Q: A lone tryptophan sits on a strand at the binding site of this target, a bacterial transcriptional regulator. The binder is a nanobody, numbered sequentially along its chain.

Target: MVLTFPIPYSRSSMTTQFVTLEINLQESPAQLLQAIETGLRLSGEPLRWAITDVDLSRQKAIVEAIVIS

Starting nanobody: QVQLQESGGGLVQAGGSLRLSCAASGGTRSIPIMGWFRQAPGKEREFVAASDALFGNTYYADSVRGRFTISRDNAKNTVYLEMNSLKPEDTAVYYCAAIRVVSTFGLGEEDYDFWGQGTQVTVSS

A model of the two together, with the target as the first chain:
Amino acid sequence: MVLTFPIPYSRSSMTTQFVTLEINLQESPAQLLQAIETGLRLSGEPLRWAITDVDLSRQKAIVEAIVIS
Amino acid sequence: QVQLQESGGGLVQAGGSLRLSCAASGGTRSIPIMGWFRQAPGKEREFVAASDALFGNTYYADSVRGRFTISRDNAKNTVYLEMNSLKPEDTAVYYCAAIRVVSTFGLGEEDYDFWGQGTQVTVSS
Repeated sequence: MVLTFPIPYSRSSMTTQFVTLEINLQESPAQLLQAIETGLRLSGEPLRWAITDVDLSRQKAIVEAIVIS
Repeated sequence: QVQLQESGGGLVQAGGSLRLSCAASGGTRSIPIMGWFRQAPGKEREFVAASDALFGNTYYADSVRGRFTISRDNAKNTVYLEMNSLKPEDTAVYYCAAIRVVSTFGLGEEDYDFWGQGTQVTVSS
């Protein structure tokens, strides 16, 4: 049996935000993942993200994300 | 919201060629991954080929490598499958498929978000 004690709900210092970023395309999946995570952490801690579009003329991946700040 | 429409299927003799097209609508830029699957009667749907806009790579099932070529016209949001040296075992319904929401780089059937209605390809011996 696990007992838990929730933190009071009056705390308002943590928020979730929907953000959209444009990330330069990279040569490999690993490099692209690093660029995405680095860029998202400028806005907060990434909870979830996905690439939802590609702008080939500008060589950008369009990333939609939810971050915690 | 992405809709895929295939064309170019038909009847062809063994050794012949066909070119399939798949036009995507409902998007504003390039869809990250577009590709083709096929399903022969009594068989499970199988991967054929894919093209990604992220790295510029193309991917092929071993059964079609060297005979099929996938290409993409980014201005039209259209992917093509050029099928050469066709064999009777290539007879199937060919489905265009797309991955709009990329959170992994998997190319399994479960990763594809949108599917066309399919176009019949029949290769006579």

How do they meet?

A: Every structure and outcome here comes from computation, not measurement. The nanobody's CDR1 lies along target D53 to L56, with binder R29 forming a salt bridge to target D55. In CDR2, L54 rests on target I51 and V54, while F55 covers the target's loop and helix around P29. In CDR3, V102 pairs backbones with target I51.

Q: What comes of the binder replacements T28→Y in CDR1 and S103→T in CDR3?

A: This candidate outperforms the start in silico and becomes the current lead. Binder S103 only grazes target W49 and A50, whereas threonine, with its extra methyl, settles against A50. Binder V102 also gains packing on target I51, while binder Y28 remains peripheral. A closer fit along the strand may explain the gain, though neither replacement is isolated.

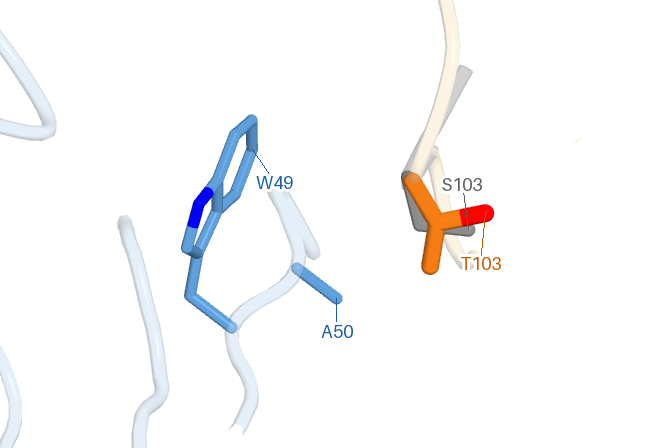
Binder S103→T beside target W49 and A50, with the old side chain gray, the new one orange and target residues blue. The close-ups each come from a single predicted structure, whose polar contacts are dashed; the discussion ignores those that don't recur across predictions.

Q: How about R29→K, F55→Y and F105→L?

A: The candidate underperforms badly in silico, with no reliable pose. In the current lead, R29 pairs with target D55, and both phenylalanines lie against target P29 and L32. A new hydroxyl or a lost ring might disturb that nonpolar patch, but the cause is unresolved.

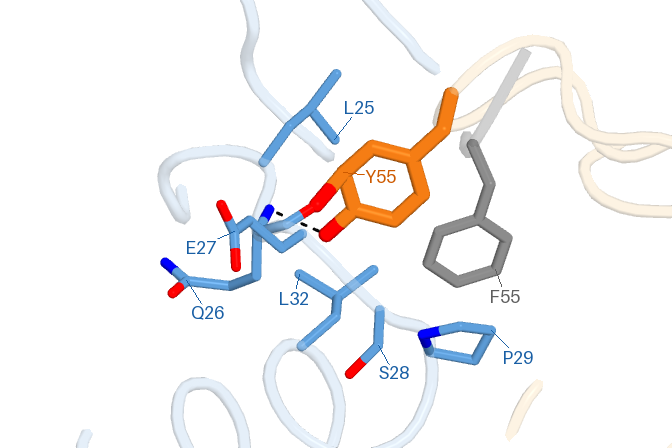
Binder F55→Y with target L25 to P29 and L32.

Q: And P32→S, L54→R and F105→W?

A: These heavily underperform in silico, and the binder's placement becomes uncertain. Binder P32 normally meets target D53 and V54, and binder L54 meets target I51 and V54. Polar or charged groups plausibly suit that largely greasy surface poorly, and tryptophan may crowd the target helix.

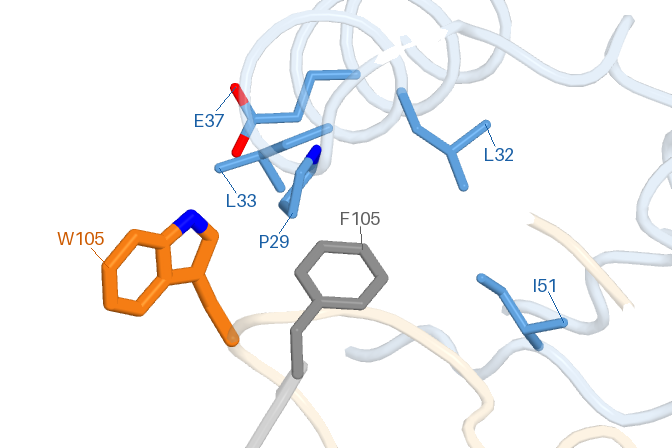
Binder F105→W, laid onto the earlier pose, with target P29, L32, L33, E37 and I51.

Q: What happens with P32→L, A53→I and R100→V?

A: The candidate outperforms the current lead in silico, so all three carry forward. Binder L32 keeps proline's contacts and also reaches target I51. Binder I53 stays on target V54, and binder V100 remains marginal. In CDR1, S30 gains hydrogen bonds to target D53 and V54, while R29 gains packing on target T52 but loses its D55 salt bridge and backbone bond to D53. Broader nonpolar coverage and the new bonds probably outweigh those losses.

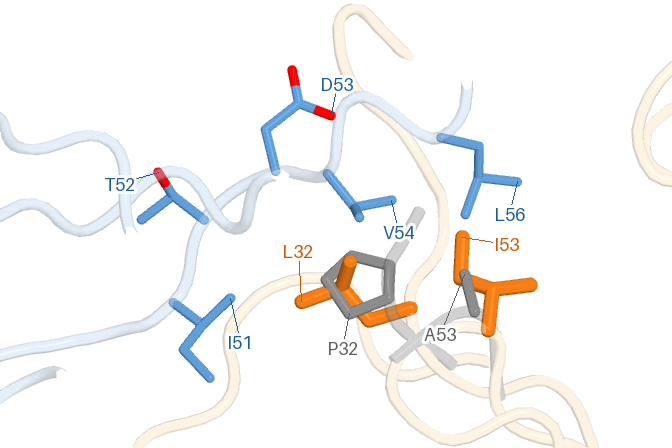
Binder P32→L and A53→I with target I51 to V54 and L56.

Q: What do Y28→T, V101→T and V102→I do?

A: They roughly match the current lead in silico and are not kept. Binder position 28 has no lasting contact either way, T101 only brushes the target strand, and I102 preserves the backbone pairing with target I51. Binder L54 loses its packing on that isoleucine without evident net cost.

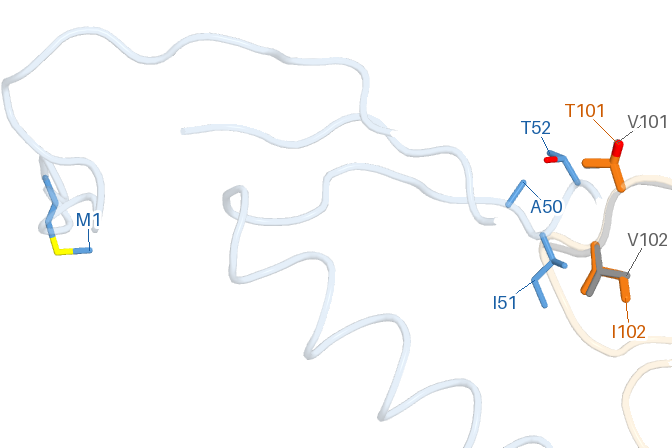
Binder V102→I and V101→T with target M1, A50, I51 and T52.

Q: How does the binder fare with L32→F and L54→M?

A: It underperforms by a wide margin in silico. Both side chains touch more, F32 adding target T52 and M54 adding target L25. However, binder R29 loses its packing on target T52, and binder S30 loses its backbone bond to target D53. Extra bulk may be unseating CDR1.

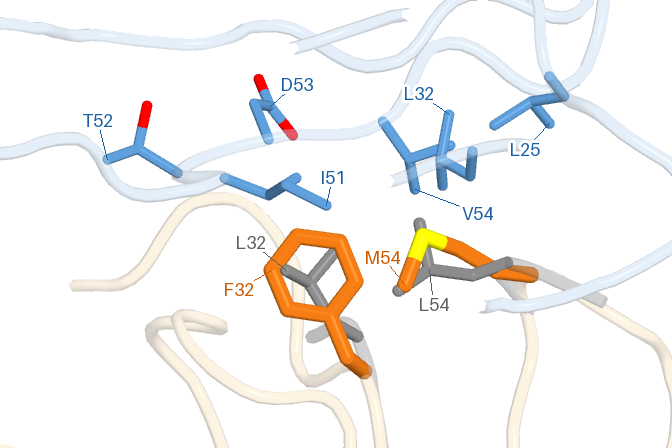
Binder L32→F and L54→M with target L25, L32 and I51 to V54.

Q: What about R29→Y, S30→I, L54→F and T103→S?

A: In silico, this candidate greatly underperforms and finds no dependable pose. In the current lead, R29 bonds to target T52 and forms a salt bridge with E64, while S30 bonds to target D53 and V54. Losing that charge and hydroxyl could matter, as could altered packing on target I51 and A50.

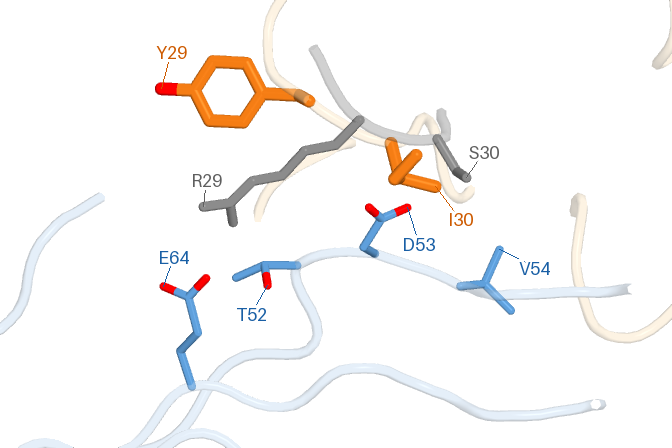
Binder S30→I and R29→Y, laid onto the earlier pose, with target T52, D53, V54 and E64.

Q: And L54→Y with T103→Q?

A: The pair underperforms sharply in silico. Binder Q103 still meets target A50, but binder Y54 leaves target I51 for L25 and V54. Binder I53 gains target L56, to no avail. The ring may fit this spot less well than leucine, though glutamine could share the blame.

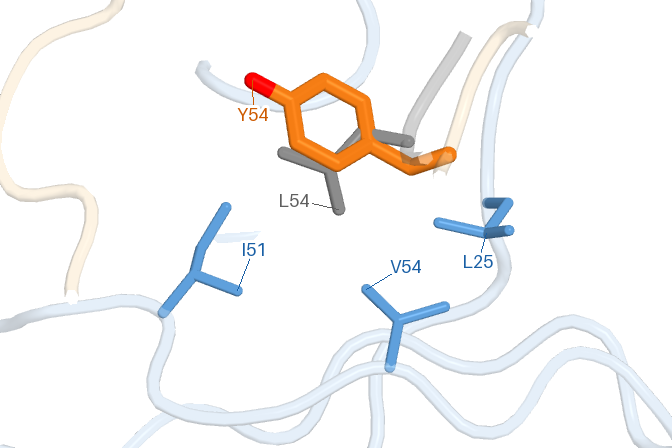
Binder L54→Y with target L25, I51 and V54.

Q: Where do N57→K, V102→I and D111→N land?

A: About level in silico, so the current lead stays. Binder K57 merely skims target E27, without a salt bridge. Binder I102 reproduces valine's contacts, and position 111 in CDR3 has no lasting contact before or after.

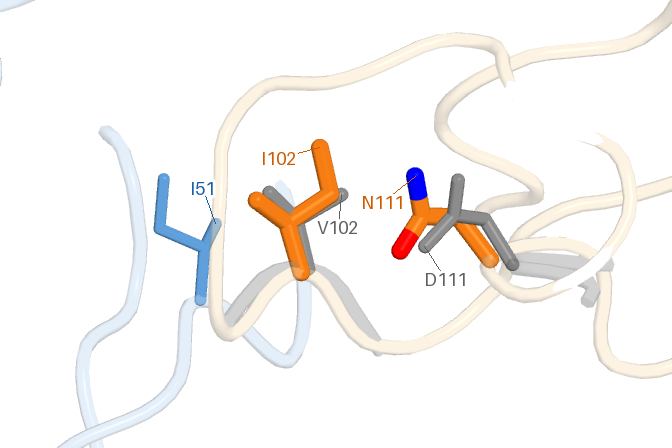
Binder V102→I and D111→N with target I51.

Q: Suppose the binder takes R29→L, L32→W, F55→H and V100→N?

A: It underperforms severely in silico, leaving no trustworthy pose to inspect. Leucine cannot reproduce arginine's bonds to target T52 and E64. Tryptophan may be too large for the strand, and histidine too polar for the patch around target P29.

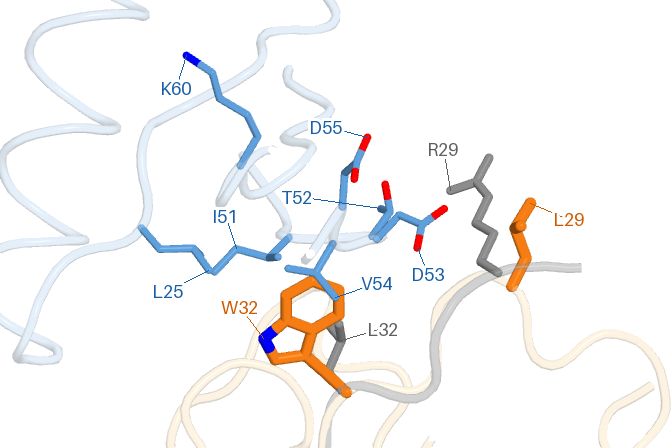
Binder L32→W and R29→L, laid onto the earlier pose, with target L25, I51 to D55 and K60.

Q: What of Y28→T, V101→T, V102→I and Y112→F?

A: This candidate essentially ties in silico and is set aside. Binder positions 28 and 112 make no persistent contact, T101 stays marginal, and I102 keeps its hold on target I51. Binder L54 again loses its packing on that residue.

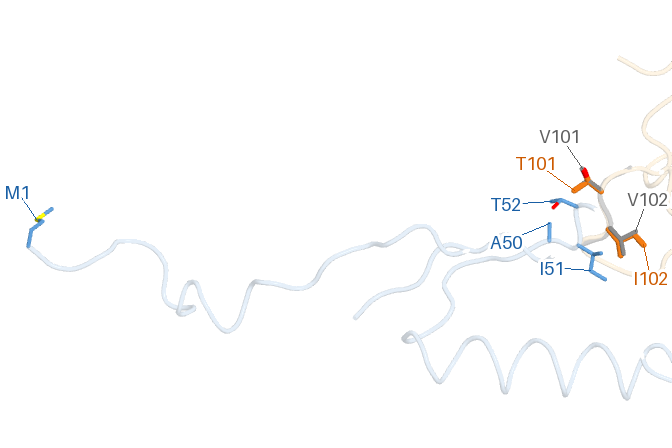
Binder V102→I and V101→T beside target M1 and A50 to T52.

Q: What follows from R29→E, I53→P and V100→H?

A: The candidate underperforms drastically in silico, and its pose is uncertain. Glutamate may be repelled by target D53 and E64, which arginine contacts. Proline could bend CDR2 where isoleucine rests on target V54, while histidine replaces a valine that hardly reaches the target.

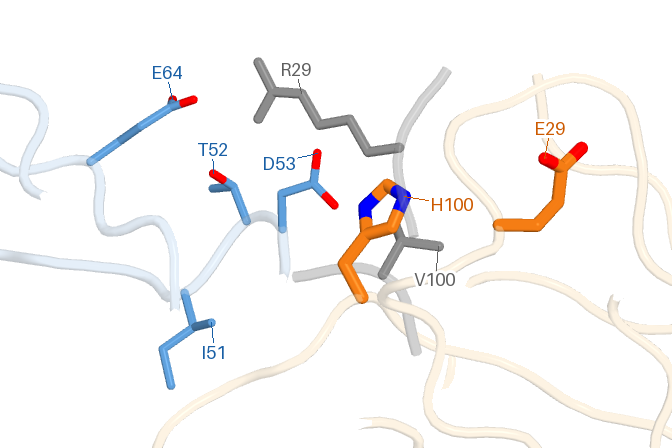
Binder R29→E and V100→H, laid onto the earlier pose, with target I51, T52, D53 and E64.

Q: And I33→T with V101→T, V102→I and Y112→F?

A: That combination outperforms in silico, and all four enter the current lead. The contacts do not explain why: binder T33 and F112, like their predecessors, have no steady target partner, and the strand contacts hardly change. Unlike the earlier tie sharing these three CDR3 replacements, this candidate has T33, keeps Y28 and preserves L54's packing on target I51. An indirect effect on CDR1's shape is possible.

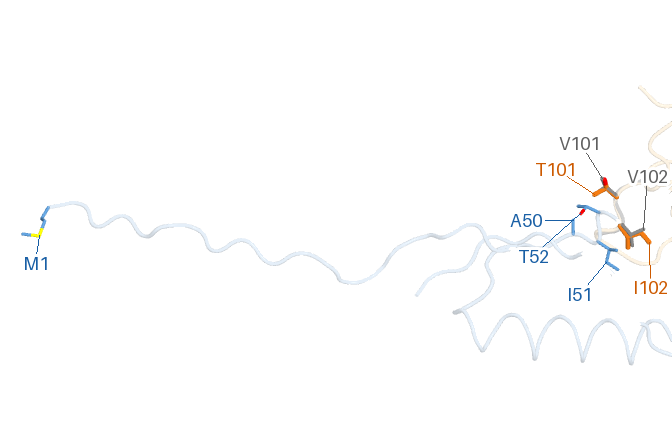
Binder V102→I and V101→T near target M1, A50, I51 and T52.

Q: How do the binder replacements L32→F and T103→S compare?

A: They underperform markedly in silico. Binder F32 again adds target T52, but binder I53 loses its packing on target V54, and binder S103 only grazes target W49 and A50. Both candidates containing F32 fall far behind, suggesting that the ring displaces its neighbours, though it never appears alone.

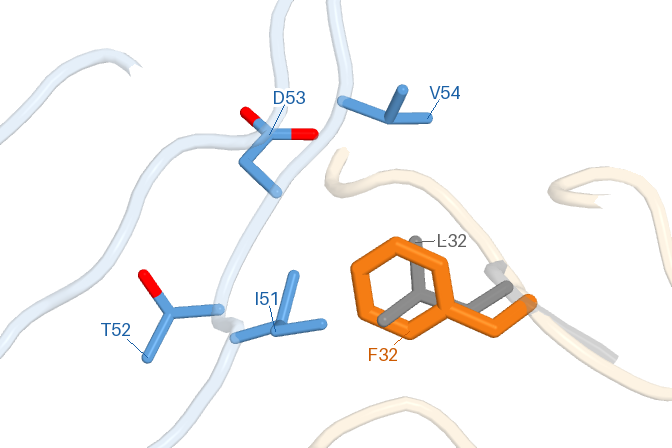
Binder L32→F with target I51 to V54.

Q: What about S30→R and L54→S?

A: This pair greatly underperforms in silico, with no convincing placement. Arginine probably cannot reproduce serine's close hydrogen bonds to target D53 and V54, and a small polar residue at binder position 54 would likely leave target I51 and V54 less covered.

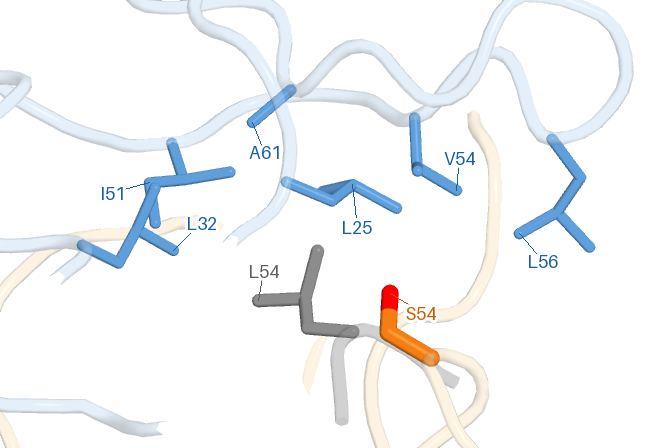
Binder L54→S, laid onto the earlier pose, with target L25, L32, I51, V54, L56 and A61.

Q: And two tyrosines, L54→Y and V100→Y?

A: In silico, they underperform heavily. Binder Y54 trades target I51 and V54 for L25, while binder Y100 stays as marginal as valine. Binder F105 gains target L33, but that apparently cannot offset the lost packing on the strand.

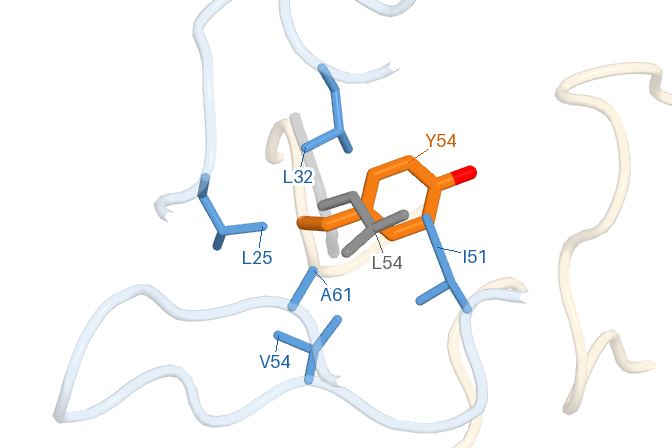
Binder L54→Y with target L25, L32, I51, V54 and A61.

Q: What do S30→P, F55→L and I102→V give?

A: A candidate that underperforms by a long way in silico. Lacking both hydroxyl and backbone NH, binder P30 touches target D53 without serine's hydrogen bonds, and binder R29 loses its packing there. Binder L55 covers only target S28 and P29, giving up Q26, E27 and L32. Binder V102 keeps isoleucine's contacts, so the other two replacements are likelier causes.

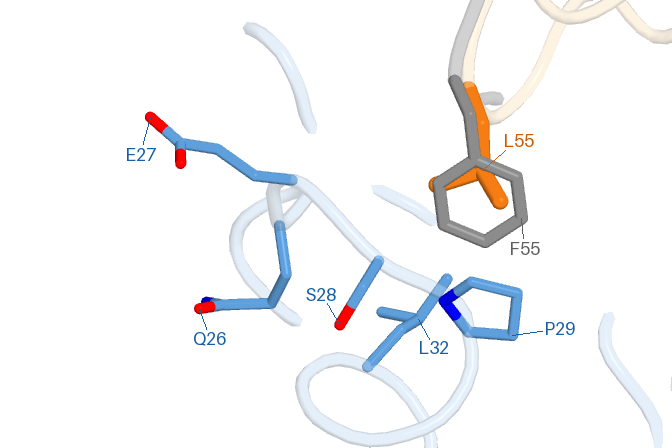
Binder F55→L with target Q26 to P29 and L32.

Q: How about R29→N, I53→V and F55→W?

A: These underperform severely in silico, and the binder moves on the target. Binder N29 trades packing on target T52 for a hydrogen bond to its backbone, and binder W55 does likewise at target Q26. The shorter binder V53 scarcely reaches target V54. The new bonds seem not to compensate for the altered fit.

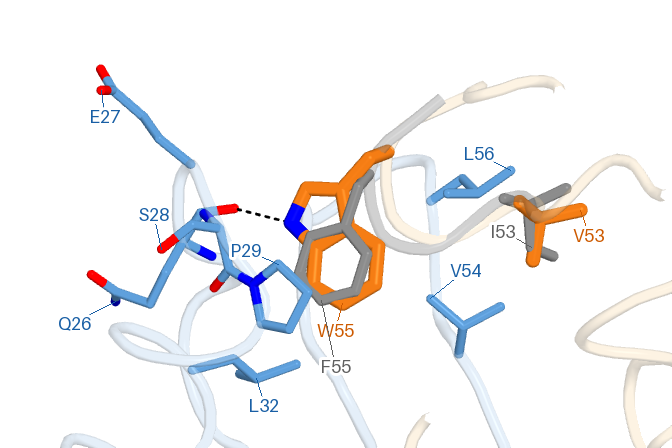
Binder F55→W and I53→V with target Q26 to P29, L32, V54 and L56.

Q: Which design is best overall?

A: The one combining T28→Y, P32→L, I33→T, A53→I, R100→V, V101→T, V102→I, S103→T and Y112→F. It far outperforms the start in silico, with a confidently predicted interface.

Final nanobody: QVQLQESGGGLVQAGGSLRLSCAASGGYRSILTMGWFRQAPGKEREFVAASDILFGNTYYADSVRGRFTISRDNAKNTVYLEMNSLKPEDTAVYYCAAIVTITTFGLGEEDFDFWGQGTQVTVSS

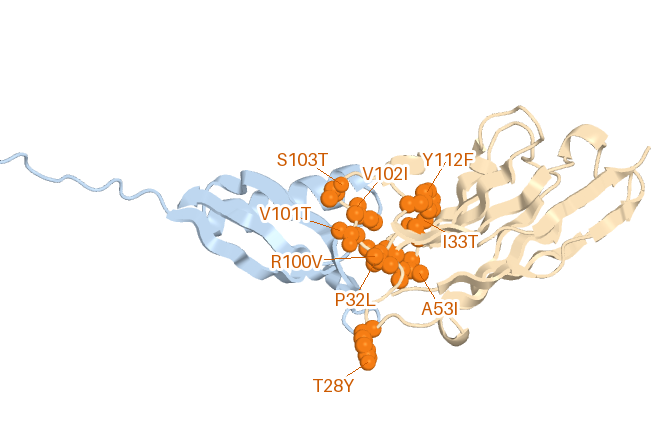
The final complex, with the target pale blue, the binder pale orange and side chains that differ from the start as orange spheres.

Q: What does this target want from a binder?

A: The predictions favor aliphatic side chains along the target strand from A50 to V54: leucine at binder positions 32 and 54, isoleucine at 53, and valine or isoleucine at 102, whose backbone pairs with target I51. Binder T103 adds packing on target A50. Beside target D53, they favor a small hydrogen-bonding serine at binder position 30 and arginine at 29. Over target P29 and L32, they favor phenylalanine at binder positions 55 and 105.

They disfavor aromatic rings at binder positions 32 and 54, polar residues at 54, an acid at 29, and giving up S30 or either of those phenylalanines. Because replacements always come in groups, each preference is an inference, but extra contacts repeatedly fail to help when existing ones along the strand are lost.